A binder for this site on a bacterial lipoyl-binding domain-containing protein faced a mixed surface. Oily methionine, phenylalanine and isoleucine side chains lay among polar groups on short strands and loops, and covering such a surface means trading away water without leaving the polar groups unpartnered. Structures and outcomes here all came from computation, and none was measured in an experiment.

Target sequence: MQNENELRKLNIDETIYETEVPDSFNKRWIPPDIRLVNAFIPGTVVEVKTTAGTVVKEGDVLLILDAMKMYNEITAPVSGTVDVVAVSAGERVEKNQLLVRLK

Starting binder, a helical minibinder of 76 residues: SADAEWVDTFKDAVREQRPPKTQVRNFLRNVVRQSPGKVAAFLAMSPEDKEDFADVLADYADEYEEFLALVEAAAQ

Here is the predicted structure of the unmutated complex.
């Protein structure tokens, strides 16, 4: 009986492989949802530069946060469409508070 | 001052929140761009404390390398 797990060793030499175990599998931890854009440090919203329904690209500025006496541009971590803007200019935010959700 | 305490606040936030790499990159860029005092506080850290900072950023190695390059460039 052939060993069905003896996959195409020759293929390994030529191709990016058909291994079934990507690096992320070994972590077991579910990554944070990158479409949830949270404040990771407390601050005050200086300006909101986007609205629900806006199509954004990775790196587009969504809002400005004054945190630790620095103006921090909060940018889209991935391309998508703005689903929710959860904060307003002048609002104090705490760490891990949702600022923007993308879809 | 806030300049002297930024490192501990930042390390705690990274440990607890595991923020997206873009947030870490942007914050560290802003330290260099906007706060000579925060850069000075980082540079004054002991080798052991800098090693701990690097360890906290182990999953953000590219962002940390960029930060170090920006710090070096700003010192010229």
């Amino acid at each position: 009986m052939q060993n069905e797990n003896e996959l195409r060793k020759l293929n390994i030499d030529e191709t990016i492989y058909e291994t079934e175990v990507p690096d992320s599998f070994n972590k077991r931890w579910i990554p944070p949802d990158i479409r949830l854009v949270n404040a990771f440090i407390p601050g005050t919203v200086v300006e909101v530069k986007t609205t629900a329904g806006t199509v954004v690209k990775e790196g587009d500025v969504l809002l400005i946060l004054d945190a630790m006496k620095m103006y921090n541009e909060i940018t889209a971590p991935v391309s998508g469409t703005v689903d929710v803007v959860a904060v307003s200019a002048g609002e104090r935010v705490e760490k891990n508070q949702l600022l923007v959700r993308l879809k | 001052s806030a300049d002297a305490e930024w490192v501990d606040t930042f390390k705690d936030a990274v440990r607890e929140q595991r923020p997206p790499k873009t947030q870490v990159r942007n914050f560290l860029r802003n330290v260099v761009r906007q706060s000579p005092g925060k850069v000075a506080a980082f540079l004054a850290m002991s080798p052991e404390d800098k090693e701990d900072f690097a360890d906290v950023l182990a999953d953000y190695a590219d962002e940390y390398e960029e930060f170090l390059a920006l710090v070096e460039a700003a010192a010229q």

Each variant was built on the best design so far, called the parent, and compared with it. Every swap was in the binder.

The first variant combined V14I in helix 1 with Q34L in helix 2. V14 had rested on target F40, while Q34 had lain against target M70 and hydrogen-bonded to the backbone of Y71. The modelled interface deteriorated. I14 only grazed F40, and L34 kept the M70 contact but could not make the hydrogen bond. Binder N30 also lost its bond to that backbone, and binder R18 left target W29. Lost hydrogen bonding was a plausible cost, although the swaps were not separated.

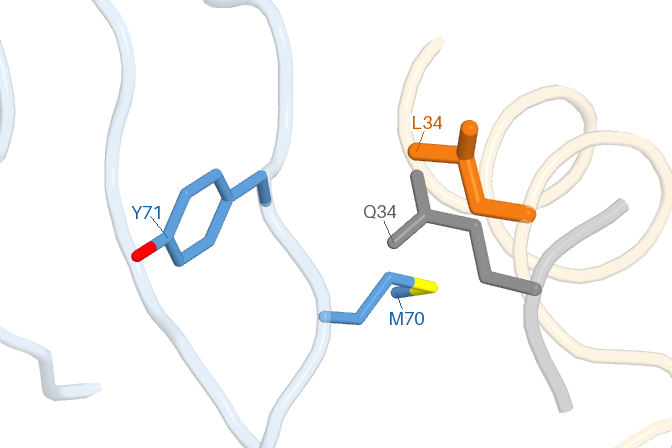
Q34L beside target M70 and Y71, with the old side chain in gray, the new one in orange and target residues in blue. The close-ups each come from a single predicted structure, whose polar contacts are dashed; the discussion ignores those that don't recur across predictions.

A13Y was paired with Q34E, replacing a helix 1 alanine that touched target F40 and the glutamine at target M70 and Y71. Predicted affinity decreased sharply, and no reliable binding arrangement emerged. Tyrosine may have been too large for the alanine's space, or glutamate, which cannot normally donate a hydrogen bond, may have suited the target backbone poorly.

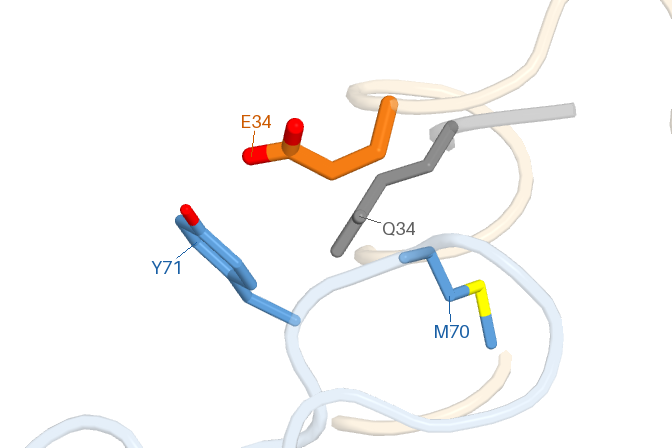
Q34E with target M70 and Y71.

In helix 3, K38Q replaced a lysine that hydrogen-bonded to the backbone of target M68 and lay along M68 and M70. This variant was inferior by the score. Q38 retained the hydrogen bond but packed on neither methionine, and binder R18 and Q23 lost their contacts with target W29 and N38. The lysine's long hydrocarbon stem probably mattered as well as its polar tip.

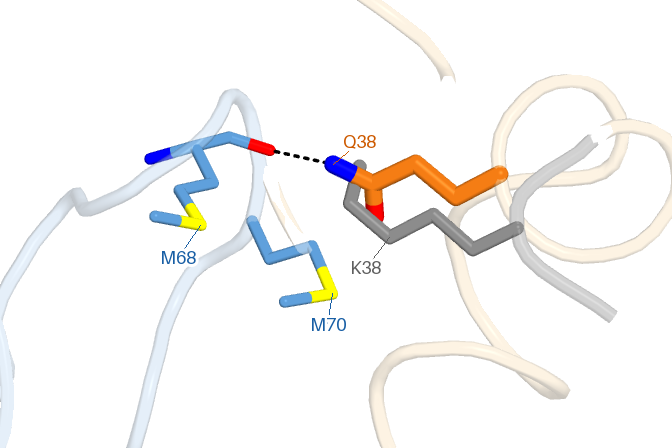
K38Q with target M68 and M70.

Q34R changed only the glutamine that met target M70 and the Y71 backbone. Predicted affinity decreased. R34 merely brushed target Y71 and E73, and binder K38 stopped packing on M68. New contacts from binder A2, A13 and F27 did not compensate, which suggested that glutamine had the better length for both packing and hydrogen bonding here.

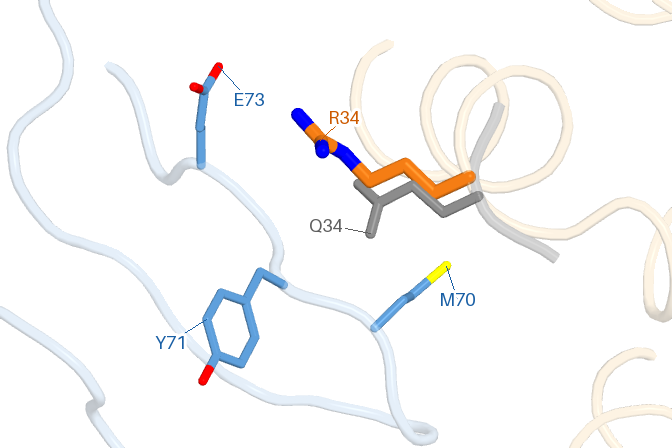
Q34R with target M70, Y71 and E73.

A turn earlier in helix 2, N30Q lengthened an asparagine that touched target M70 and hydrogen-bonded to N72 and the Y71 backbone. The score was essentially unchanged, and the parent stayed. Q30 made only glancing contact with those residues, and binder R18 left target W29. The asparagine's hydrogen bonds apparently counted for less than their appearance implied.

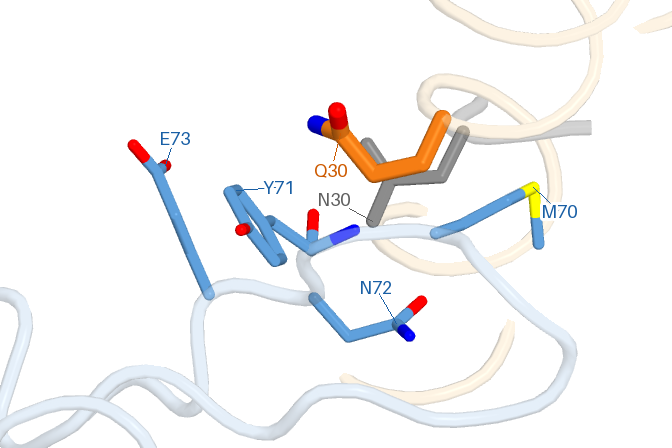
N30Q with target M70, Y71, N72 and E73.

F10D put aspartate in place of a helix 1 phenylalanine that lay against target F40. The modelled interface deteriorated severely, leaving no dependable placement for the binder. A small charged group was presumably a poor substitute beside an aromatic ring, and it may also have disturbed the binder's own packing.

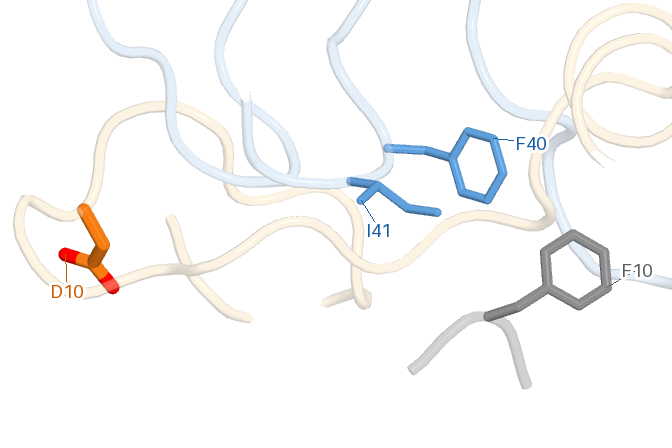
F10D with target F40 and I41, the variant laid onto the earlier design's pose.

Q17L and Q34F were tried together. Q17, at the end of helix 1, had touched target F40 and N96, and Q34 had engaged target M70 and Y71. By the score, the pair was inferior to the parent. L17 added contact with target K95, F34 packed on M70 and Y71, and gains elsewhere included a salt bridge from binder R33 to target E73. However, the hydrogen bonds from binder positions 30 and 34 to the Y71 backbone were gone. As with Q34L, an oily group may have covered that backbone without satisfying it, though L17 could have shared the blame.

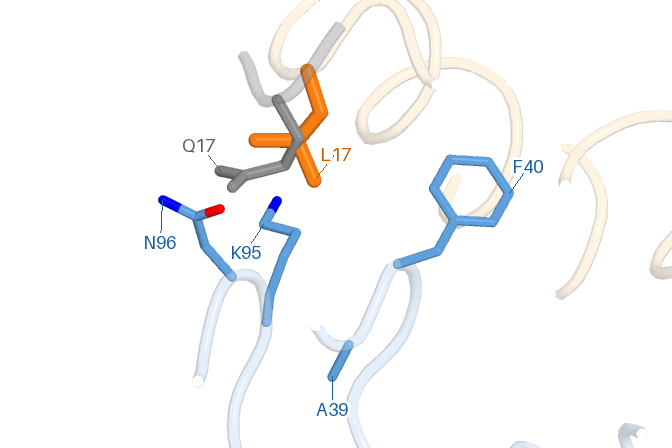
Q17L with target A39, F40, K95 and N96.

A13V enlarged the alanine facing target F40, with no accompanying swap. Predicted affinity fell. V13 reached target I41 as well as F40, so the contacts alone did not explain the decline. Valine may have crowded a close approach, and its branched side chain is also less favorable in a helix.

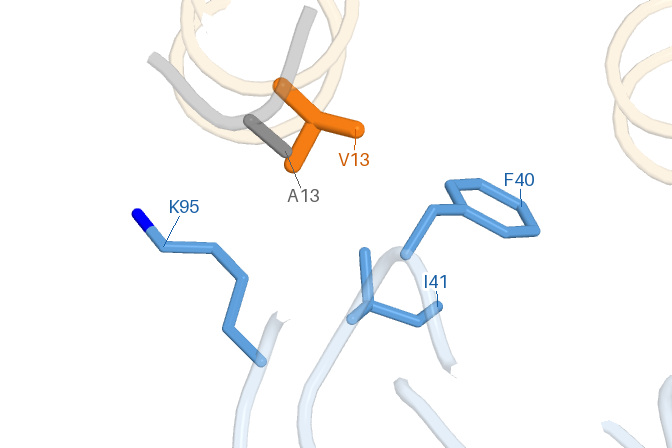
A13V with target F40, I41 and K95.

Near the start of helix 2, Q23W replaced a glutamine that hydrogen-bonded to the backbone of target N38. The modelled interface improved, and this variant became the parent. W23 gave up that bond and packed on target F40 and I41. Around it, binder T9 gained I41 and P20 gained F40, while binder F10 and F27 lost F40 and R18 lost W29. The broad indole ring probably covered this oily patch well enough to outweigh those losses.

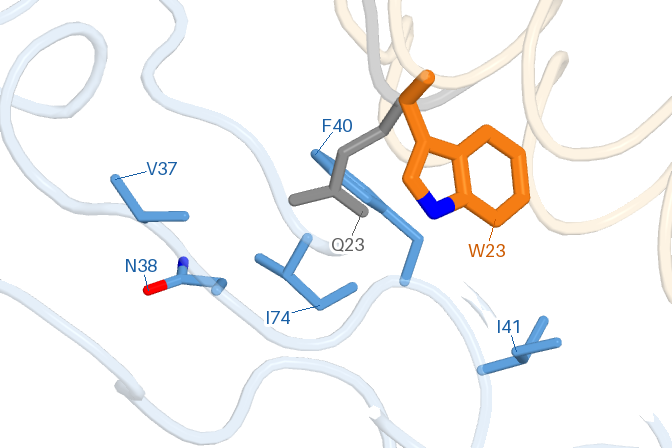
Q23W with target V37, N38, F40, I41 and I74.

R33K exchanged positive side chains at a helix 2 position with no persistent target contact. Predicted affinity held about level, and the swap was not kept. K33 likewise found no lasting partner, consistent with a position at the margin of the interface.

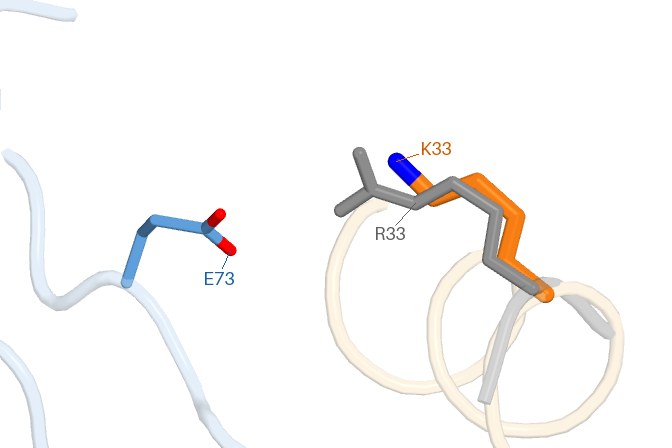
R33K with target E73.

The next variant carried A13L and V31E, altering the alanine on target F40 and a helix 2 valine on target M70. It was far inferior by the score, and the binder could not be placed with confidence. Leucine may have overfilled position 13, in keeping with the other enlargements there, while glutamate would have brought a charge against methionine. Either could have been responsible.

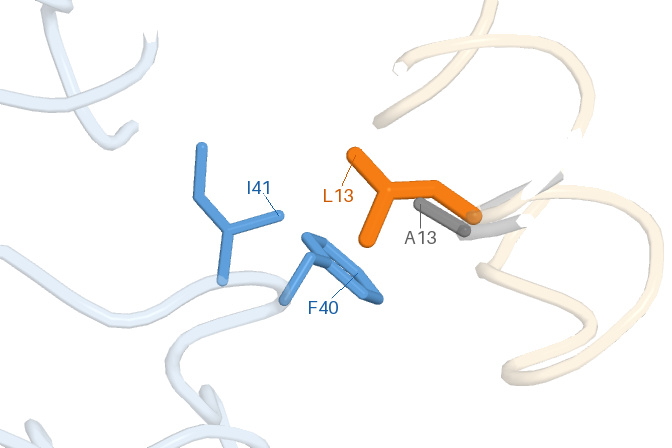
A13L with target F40 and I41.

N30Y introduced an aromatic ring where asparagine had touched target M70 and bonded to the Y71 backbone. The modelled interface deteriorated. Y30 packed on M70 and N72 without the hydrogen bond. Since glutamine had also dropped that bond at no evident cost, the ring's bulk or rigidity was the likelier problem.

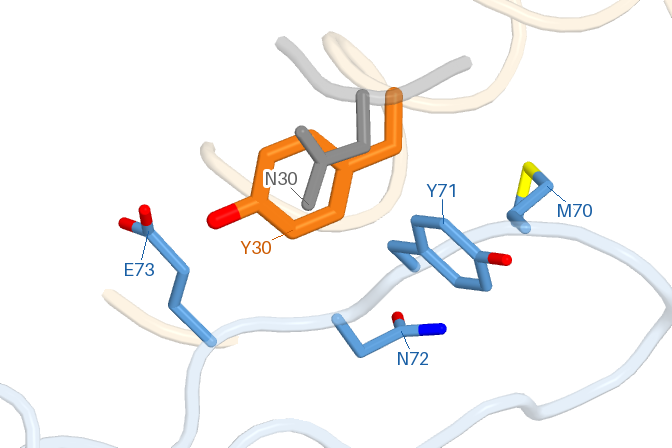
N30Y with target M70, Y71, N72 and E73.

With V31F, the valine against target M70 became a larger hydrophobic residue. There was a steep decrease in predicted affinity, and no trustworthy complex to inspect. Taken with the variant containing V31E, this suggested a tight space suited to a small nonpolar side chain.

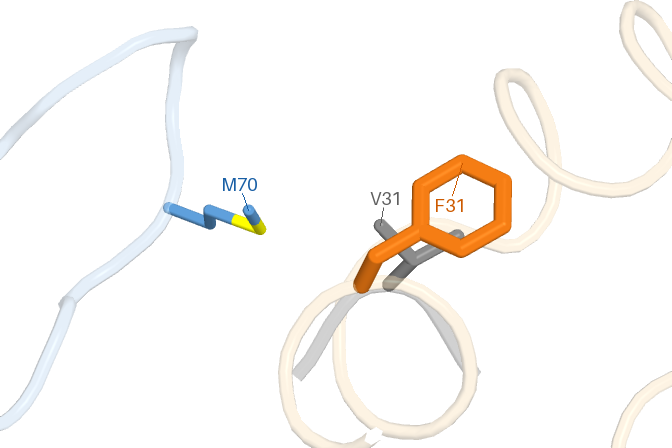
V31F with target M70.

E16Y removed a helix 1 glutamate that formed a salt bridge with target K95. The variant scored about the same as the parent, which was retained. Y16 had no steady contact with the target. The salt bridge probably contributed little, as is common for charge pairs exposed to water.

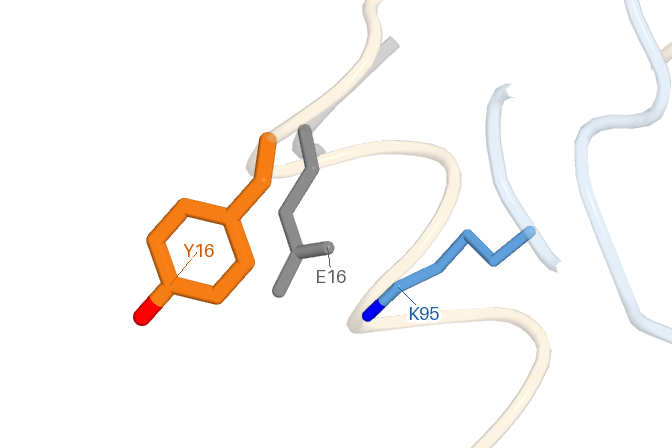
E16Y with target K95.

Q17A came with T22N. In this parent, Q17 hydrogen-bonded to the backbone of target F40 and touched F40, K95 and N96, while T22 in helix 2 scarcely reached target T75. Predicted affinity increased, and both swaps were carried forward. A17 kept only the F40 contact, whereas N22 hydrogen-bonded to T75 and the backbone of target A76. The new bonds may have helped, or alanine may have eased the fit around F40, but neither swap was tested alone.

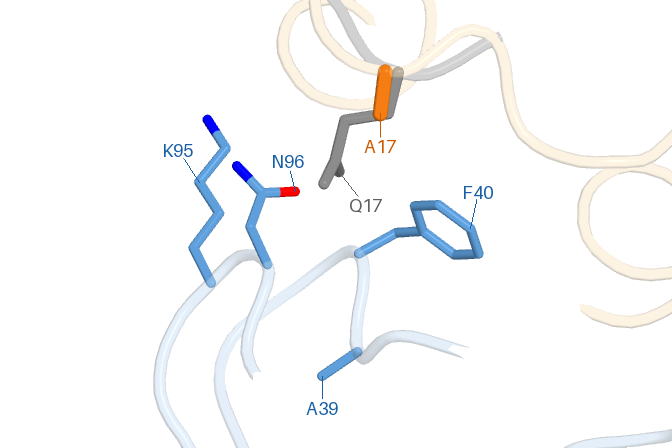
Q17A with target A39, F40, K95 and N96.

A2E and N22S followed. A2 in helix 1 had touched target M68 and K69, and N22 had bonded to target T75 and A76. The modelled interface was neither clearly better nor worse, so the parent stood. E2 kept the alanine's contacts and added a salt bridge to K69, while S22 only skimmed T75 and P77. Binder F27 gained target M68, and binder N30 lost M70. A gain and a loss may have cancelled, or both swaps may have mattered little.

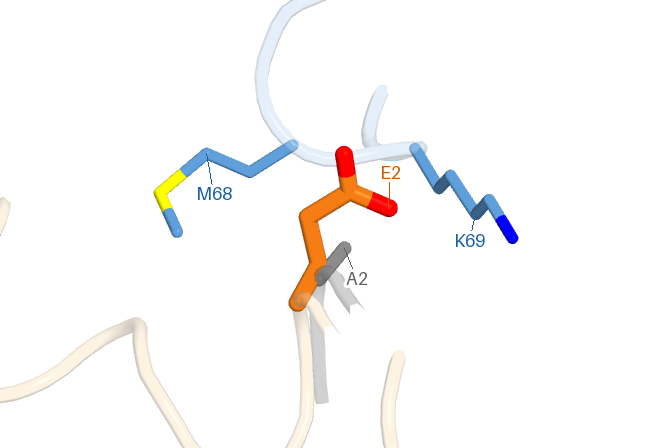
A2E with target M68 and K69.

N26H and F27Y altered neighbors in helix 2, an asparagine bonded to target T75 and a phenylalanine on target I41 and M70. Predicted affinity dropped greatly, and no convincing bound arrangement remained. Histidine may have fitted the asparagine's place poorly, or the tyrosine hydroxyl may have been stranded among oily groups. The pairing left the cause unresolved.

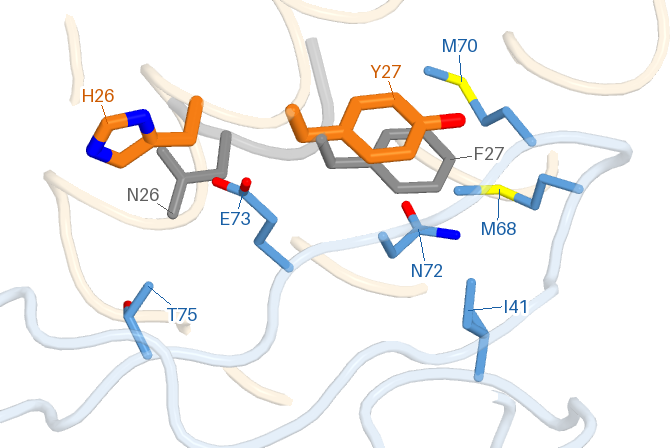
F27Y and N26H with target I41, M68, M70, N72, E73 and T75.

In the loop between helices 1 and 2, P20Q replaced a proline that touched target F40 and P77. This variant was superior by the score and became the parent. Q20 hydrogen-bonded to the backbones of target I34 and L36 and packed on I34 and P77, though the F40 contact and a bond from binder N30 to target E73 were lost. Glutamine's longer, polar side chain probably helped by reaching backbone groups that proline could not satisfy.

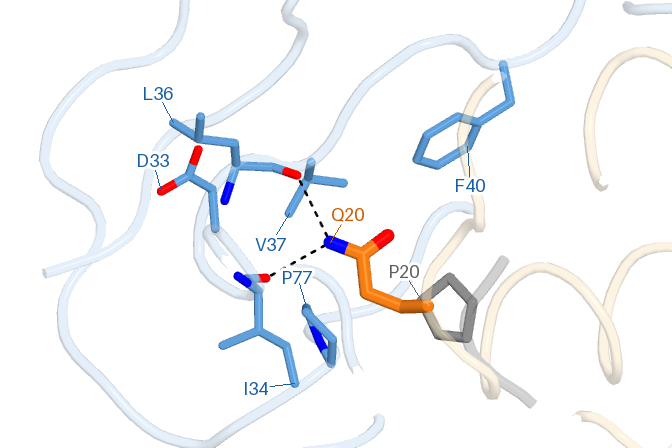
P20Q with target D33, I34, L36, V37, F40 and P77.

That variant was the best overall, carrying Q17A, P20Q, T22N and Q23W. It was far superior to the starting design by the score, and its interface was predicted with confidence.

Final binder: SADAEWVDTFKDAVREARPQKNWVRNFLRNVVRQSPGKVAAFLAMSPEDKEDFADVLADYADEYEEFLALVEAAAQ

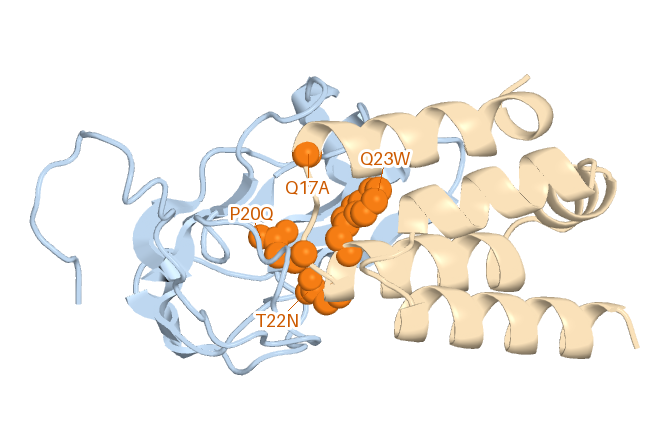
The whole final complex, with the target in pale blue, the binder in pale orange and side chains that differ from the start as orange spheres.

The predictions favored nonpolar cover of the right size over target F40, I41, M68 and M70. In the binder, that meant a large aromatic at position 23, alanine at 13 and a small hydrophobic residue at 31, with W6 and F27 also covering the patch. Around it they favored side chains that both packed and hydrogen-bonded to the target backbone: glutamine at 20 for I34 and L36, glutamine at 34 for Y71, and lysine at 38 for M68. Binder A17 and N22 were supported only as a pair, and N26 and F27 were only ever replaced together.

The swaps to avoid, on these predictions, were added bulk at binder positions 13 and 31, an aromatic ring at 30, aspartate at 10 and the loss of Q34 or K38. Binder positions 16 and 33 tolerated the swaps tried, and salt bridges to target K69 and K95 showed no clear predicted benefit.